# Side-chain substitutions in a nanobody against a PIN domain protein

The target was a putative nucleic acid-binding protein from Nitrosomonadales that contains a PIN domain, and the sequence may represent just one domain.

Target sequence: MPAKAFIDTNIVIYSLGPNSAKATLAAPLFADHPTISTQVLSETANVARKKLAMPLSEIGKLLAMLEATCRVEIVTPATMHRALDISGRHGFSWFDSLIVASALEAGCDALYTEDLQHGQVLEGKLTVTNPFSV

Starting nanobody: QVQLQESGGGLVQPGGSLRLSCAASGSISEIFMVGWYRQPPGKQREWVATILSFGYKNYADSVKGRFAISRDNAKNTVYLQMNDLKPEDTAVYYCNAIAPGSSSWGQGTQVTVSS

In silico complex, binder last:
């Protein structure tokens, strides 16, 4: 069975091609129905607007495409309380702690991100993978 | 499951043009993202352009203004129009399609830009 993978916002953005080396590594990750969260959707919309100068109508279509391609986990108050526990244990930033909490709630085995230490195993289950490392 | 076939490569003089095609053997309506990539001699594969199912397009800086990606859903085909070709564009060009449950690559088509 393929590993159940959670994809962080910057991986989504790189898959759109702003950096050719990273796009090559990021885009294939979407083939296996990866998991994202409502936080990832929200952050993607903001980055698309501000960094990619994407019109609002196109951002709506990008979000719809992500929703059709990915499993979407909803960030809830319970997610936020789990993120507080994660932050206290590991010292991660708030937004990174929310991502980790969401990945754990979704039962993911891997978290694809640029922002945490590659190879770190969190809570005995979730392996952080930086697809751009090595 | 989607099979891709690139075509349109060849030998061309600097300043010339070529149009590459990436024909899909399945319904392109299931394809969310198509990318063109290239592998220059002795180098790693590098991204060239992307087109999303709704028409958003992006290009590598090295080809911006010279290359244009487009999609014909009726023909299940994505195109890469390459204008003002330069020797550094010499590479094997590949298309990649991302659909639910699959990531497919074509076999590649050679583009050689030489006087």
């Amino acid at each position: 069975m393929p590993a159940k993978a959670f994809i962080d916002t910057n991986i989504v953005i790189y898959s759109l091609g702003p950096n050719s080396a990273k796009a090559t590594l990021a885009a294939p990750l979407f083939a296996d129905h990866p998991t994202i969260s409502t936080q990832v959707l929200s952050e993607t919309a903001n980055v698309a607007r501000k960094k990619l100068a994407m019109p609002l109508s196109e951002i709506g279509k990008l979000l719809a495409m992500l929703e059709a391609t990915c499993r979407v986990e909803i960030v809830t108050p319970a997610t936020m309380h789990r993120a507080l526990d994660i932050s206290g244990r590991h010292g991660f930033s708030w937004f990174d702690s929310l991502i980790v909490a969401s990945a754990l709630e979704a039962g993911c085995d891997a978290l694809y991100t640029e922002d945490l230490q590659h190879g770190q195993v969190l809570e005995g289950k979730l392996t952080v993978t930086n697809p751009f490392s090595v | 499951q989607v099979q891709l076939q690139e075509s349109g490569g060849g030998l061309v003089q600097p300043g010339g043009s070529l149009r590459l095609s990436c024909a899909a053997s399945g319904s392109i309506s299931e394809i969310f993202m198509v990318g063109w990539y290239r592998q220059p001699p002795g180098k790693q594969r590098e991204w060239v352009a992307t087109i999303l199912s709704f028409g958003y397009k992006n290009y590598a800086d090295s080809v911006k203004g010279r290359f244009a990606i487009s999609r014909d859903n009726a023909k299940n085909t994505v195109y890469l129009q390459m204008n003002d070709l330069k020797p550094e564009d010499t590479a094997v060009y590949y298309c990649n399609a991302i659909a639910p449950g699959s990531s497919s690559w074509g076999q590649g088509t050679q583009v050689t830009v030489s006087s």

Numbering runs sequentially along each chain, not by an antibody scheme. All structures and binding effects here were computed, not measured in a laboratory.

The site was mostly helical and largely nonpolar. The nanobody's CDR1 lay against target Met65 and Thr69, while CDR2 covered target Leu16, Met54 and the helix from Glu58 to Met65. CDR3 met target Ala27, Phe30 and Ala31, and framework residues rested on the stretch from target Gly17 to Thr24. Each candidate was made from, and compared with, the best design so far, called the baseline.

## 1. Phenylalanine 54 to tyrosine

With tyrosine at this CDR2 position, the modelled interaction got weaker. Phe54 had lain against target Glu58, Lys61 and Leu62, but the candidate could not be placed reliably. The added hydroxyl may have lacked room or a partner there.

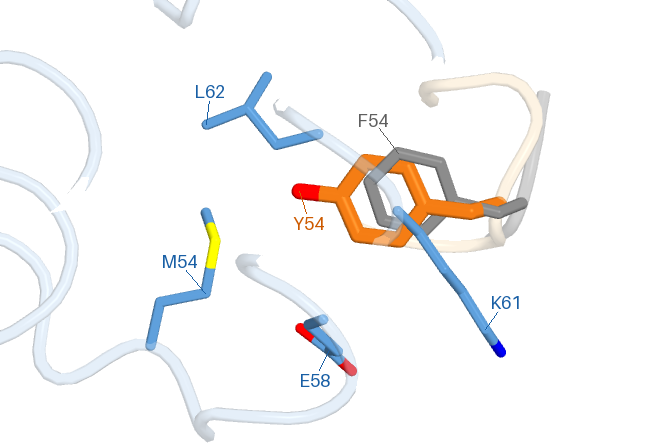
Phenylalanine 54 to tyrosine, overlaid on the earlier pose near target Met54, Glu58, Lys61 and Leu62, with the old side chain gray, the new one orange and target residues blue. Only one of the repeated predictions is pictured each time, with dashes for its possible hydrogen bonds; a bond that most other predictions lack is treated as absent in the text.

## 2. Phenylalanine 54 to proline, serine 102 to glycine

Together these gave a predicted loss, with no dependable pose. Proline removed the aromatic ring from target Glu58, Lys61 and Leu62, while glycine may have loosened CDR3 where Ser102 had made a backbone hydrogen bond with target Ala31. Either could have been responsible.

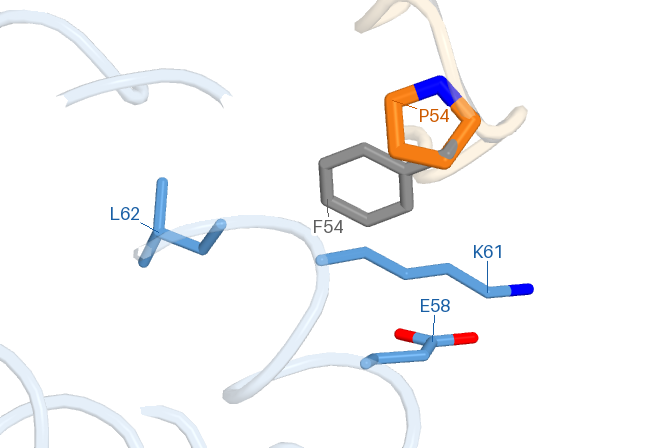
Phenylalanine 54 to proline, overlaid on the earlier pose beside target Glu58, Lys61 and Leu62.

## 3. Proline 100 to asparagine

Computed binding went down with asparagine here in CDR3. Pro100 had only grazed target Ala31 and His33, so its contacts explained little, and the new pose was uncertain. Proline's rigid backbone may have helped shape the loop.

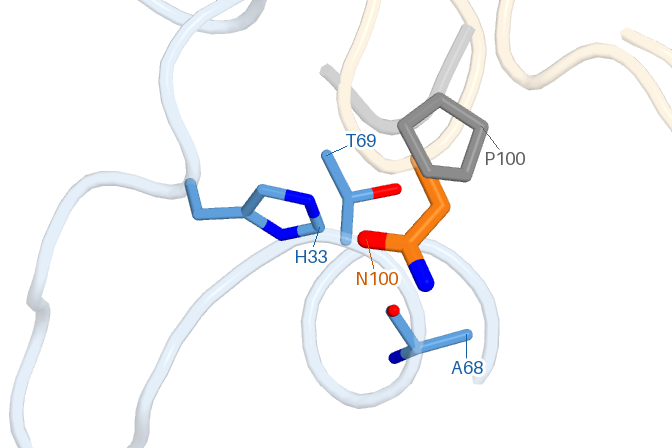
Proline 100 to asparagine, with target His33, Ala68 and Thr69.

## 4. Isoleucine 98 to methionine

This CDR3 substitution was predicted to be deleterious. Ile98 had nestled against target Ala27 and Phe30, whereas the methionine candidate found no convincing placement. Both residues are hydrophobic, so the patch may have preferred isoleucine's compact, branched shape.

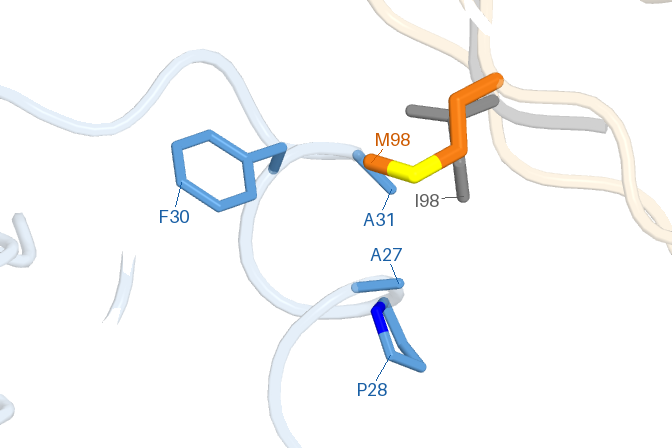
Isoleucine 98 to methionine, with target Ala27, Pro28, Phe30 and Ala31.

## 5. Leucine 52 to glycine

Glycine in this part of CDR2 made the nanobody less likely to bind, by the model. Its Leu52 had bridged target Leu16 and Met65, and the pose became unreliable without it. Removing the side chain probably left a gap between those hydrophobic residues.

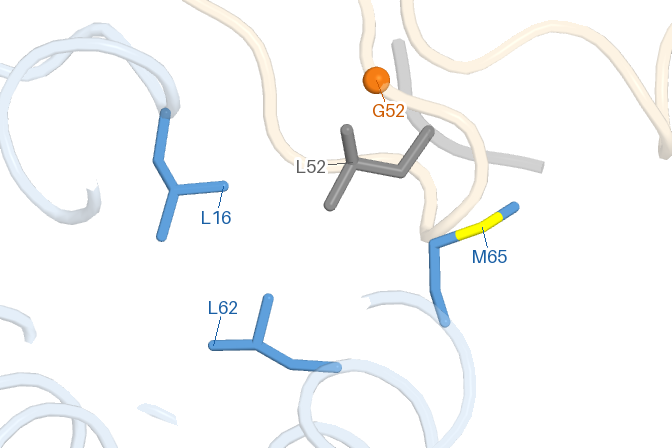
Leucine 52 to glycine, with target Leu16, Leu62 and Met65.

## 6. Serine 53 to valine

The neighboring substitution in CDR2 brought a predicted loss. Ser53 had only brushed target Met65, and valine gave no trustworthy pose. The contacts did not explain this, though a larger, nonpolar side chain may have disturbed the loop.

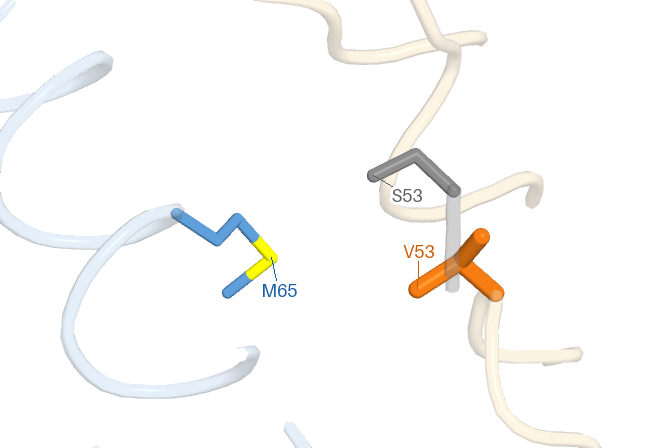
Serine 53 to valine, with target Met65.

## 7. Phenylalanine 32 to isoleucine

With isoleucine at this CDR1 position, the modelled interaction got stronger. Ile32 sat against target Met65 and Thr69, just as Phe32 had. Since its partners were unchanged, the smaller side chain may simply have fitted the helix more comfortably. This candidate became the baseline.

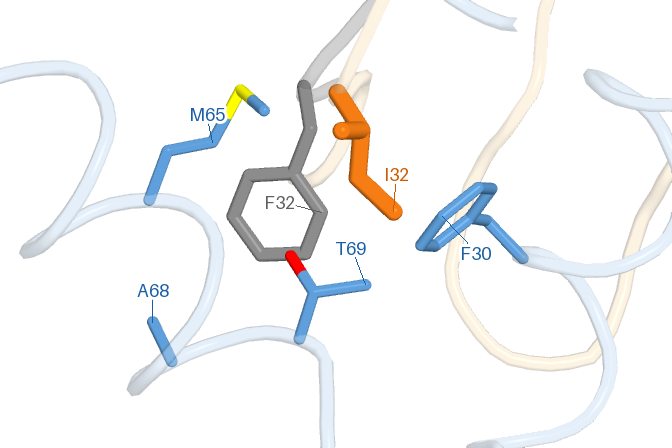
Phenylalanine 32 to isoleucine, with target Phe30, Met65, Ala68 and Thr69.

## 8. Phenylalanine 54 to tryptophan

Tryptophan here caused a large predicted loss. In the baseline, Phe54 touched target Met65 as well as Glu58, Lys61 and Leu62, but the new complex could not be modelled with confidence. Alongside the tyrosine result, this suggested little tolerance for anything larger than phenylalanine.

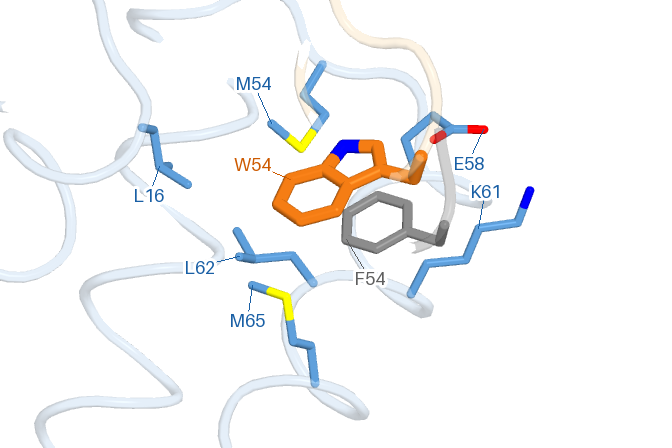
Phenylalanine 54 to tryptophan, with target Leu16, Met54, Glu58, Lys61, Leu62 and Met65.

## 9. Tyrosine 56 to tryptophan

Computed binding went up with this CDR2 substitution. Tyr56 had rested on target Met54, and Trp56 kept that contact while also reaching the target's Leu16 and Leu52. The broader ring probably covered this hydrophobic patch more fully. Elsewhere, nanobody Trp105 came into contact with target Thr24. Trp56 joined Ile32 in the baseline.

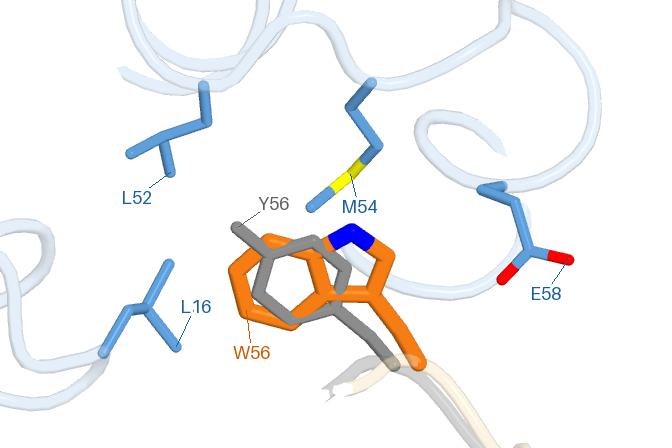
Tyrosine 56 to tryptophan, with target Leu16, Leu52, Met54 and Glu58.

## 10. Isoleucine 98 to leucine, alanine 99 to glycine

This CDR3 pair was predicted to be strongly deleterious, and its pose was unresolved. Ile98 had been lying against target Ala27, Phe30 and Ala31, while Ala99 had merely skimmed Ala31. A need for isoleucine's shape would also fit the methionine result, but extra flexibility from glycine could not be ruled out.

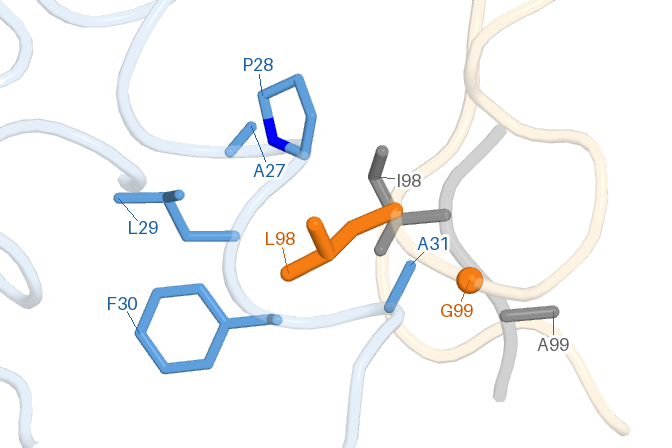
Isoleucine 98 to leucine and alanine 99 to glycine, overlaid on the earlier pose beside target Ala27 through Ala31.

## 11. Glycine 101 to serine

The modelled interaction got weaker with serine at this CDR3 position. Gly101 had formed a backbone-to-backbone hydrogen bond with target Ala31, which Ser101 hardly touched. Nanobody Leu52, Ser103 and Trp105 also lost contact with target Met65, Pro28 and Thr24, respectively. Adding a side chain may have changed the loop's shape and shifted the whole nanobody.

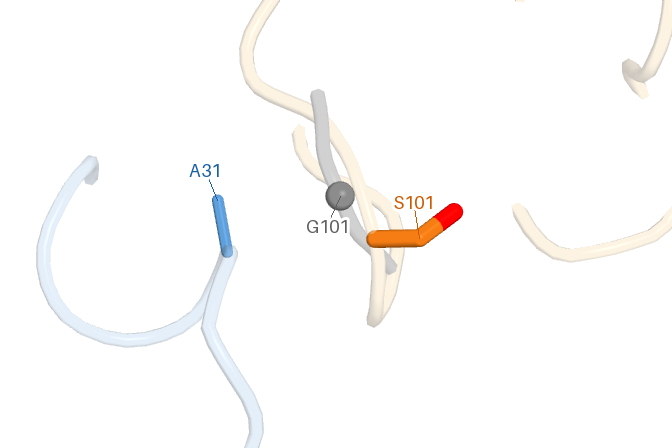
Glycine 101 to serine, with target Ala31.

## 12. Valine 34 to threonine

This CDR1 substitution was predicted to be roughly neutral. Neither residue made lasting contact with the target, and their similar shapes probably made the exchange easy to accommodate. The baseline kept valine.

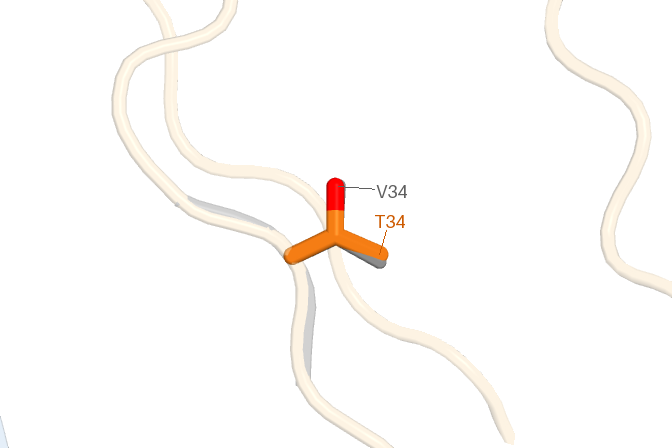
Valine 34 to threonine, with no target residue near enough to draw.

## 13. Isoleucine 32 to asparagine, serine 103 to leucine

These two substitutions produced a large predicted gain. In CDR1, Asn32 stayed against target Met65 and formed a hydrogen bond with Thr69, whose hydroxyl isoleucine could not have paired with. In CDR3, Ser103 had touched target Pro28, whereas Leu103 settled on the nonpolar Ala31.

The interface shifted elsewhere too. Framework Trp47 gained contact with target Leu16 and Pro18, plus a backbone hydrogen bond with Thr24. Nanobody Phe54 left target Met65, and Trp105 left target Thr24. Neither substitution was tested alone, so the credit belonged to the pair, and both entered the baseline.

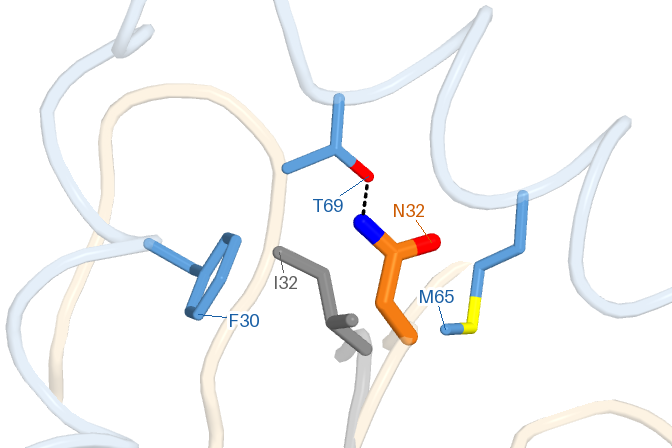
Isoleucine 32 to asparagine, with target Phe30, Met65 and Thr69.

## 14. Proline 100 to glycine, leucine 103 to aspartate

Computed binding fell sharply for this CDR3 pair, and no reliable pose emerged. Pro100 had been only marginally in touch with target His33 and Ala68, while Leu103 had covered target Ala31. Lost loop rigidity, a charge beside a nonpolar surface, or both could have been the cause.

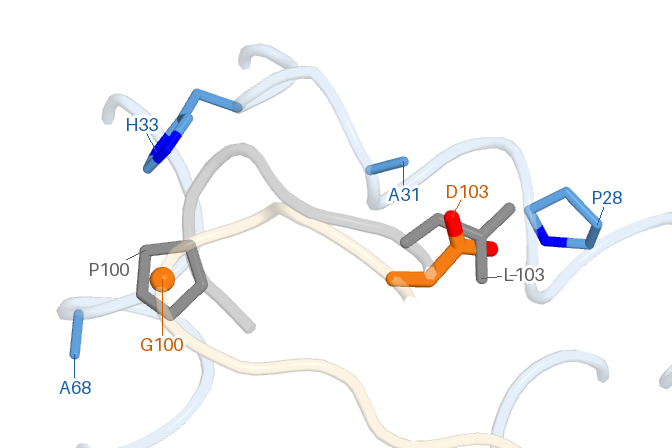
Proline 100 to glycine and leucine 103 to aspartate, with target Pro28, Ala31, His33 and Ala68.

## 15. Leucine 52 to tyrosine, glycine 101 to arginine

With both substitutions, the nanobody was far less likely to bind, by the model, and its placement was uncertain. Its Leu52 had fitted against target Leu16 and Met65, where tyrosine may have been too bulky. Gly101 by now only grazed target Ala31 and His33, but arginine might still have strained the loop. The two effects could not be separated.

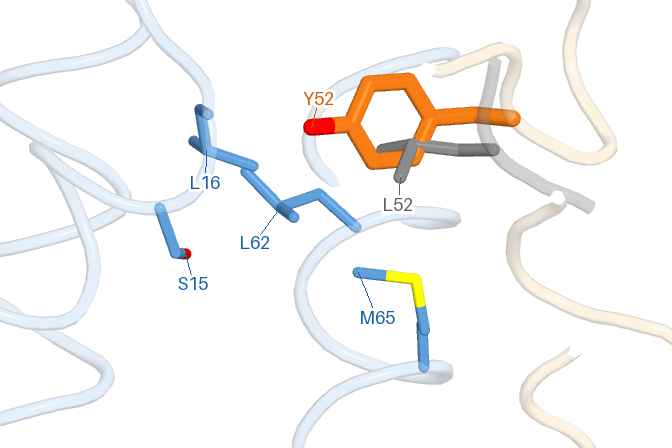
Leucine 52 to tyrosine, with target Ser15, Leu16, Leu62 and Met65.

## 16. Serine 53 to leucine, glycine 101 to asparagine

The modelled interaction got much weaker with this combination, which gave no credible pose. Ser53 had made only slight contact with target Met65, as had Gly101 with target Ala31 and His33. Both positions had already brought predicted losses when enlarged singly, so small residues may have mattered to the loops themselves.

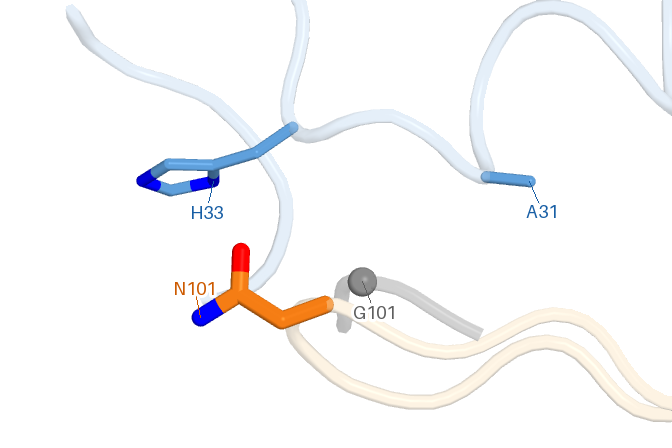
Glycine 101 to asparagine, with target Ala31 and His33.

## The best design and what the target wants

The best design was candidate 13, which differed from the start by phenylalanine 32 to asparagine, tyrosine 56 to tryptophan and serine 103 to leucine. Its interface was modelled with confidence, and its predicted binding was far better than the starting nanobody's.

Final nanobody: QVQLQESGGGLVQPGGSLRLSCAASGSISEINMVGWYRQPPGKQREWVATILSFGWKNYADSVKGRFAISRDNAKNTVYLQMNDLKPEDTAVYYCNAIAPGSLSWGQGTQVTVSS

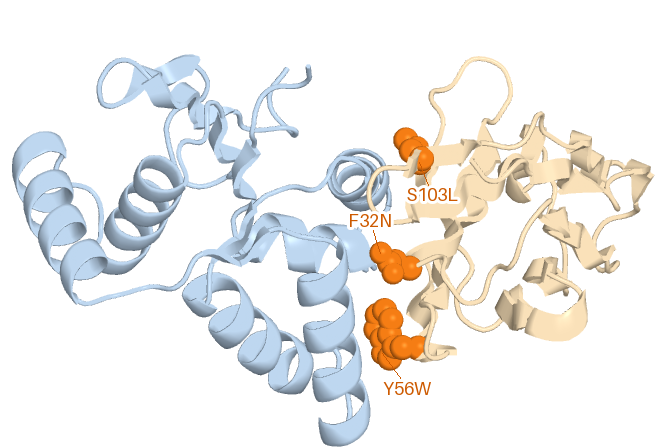
The whole final complex, with the target pale blue, the nanobody pale orange and the side chains that differ from the start as orange spheres.

The predictions favored closely fitted hydrophobic side chains. In CDR2, that meant leucine at 52 against target Leu16 and Met65, phenylalanine at 54 along target Glu58, Lys61 and Leu62, and tryptophan at 56 over the target's Leu16, Leu52 and Met54. In CDR3, they favored isoleucine at 98 against target Ala27 and Phe30. Position 32 did better with something smaller than phenylalanine, and best with asparagine bonded to target Thr69 in combination with leucine at 103 on target Ala31.

Framework Tyr37 and Trp47 also carried the interface, the first on target Thr24 and the second across the stretch from Leu16 to Thr24. Nanobody Asn58 and Ser102 made hydrogen bonds to the backbone of target Leu16 and Ala31, respectively. None of these four was tested alone.

The predictions argued against enlarging Phe54, stripping the side chain from nanobody Leu52, or swapping Ile98 for another hydrophobic shape. They also favored leaving Ser53, Pro100 and Gly101 in place, since even these lightly contacting residues may have held the loops in position.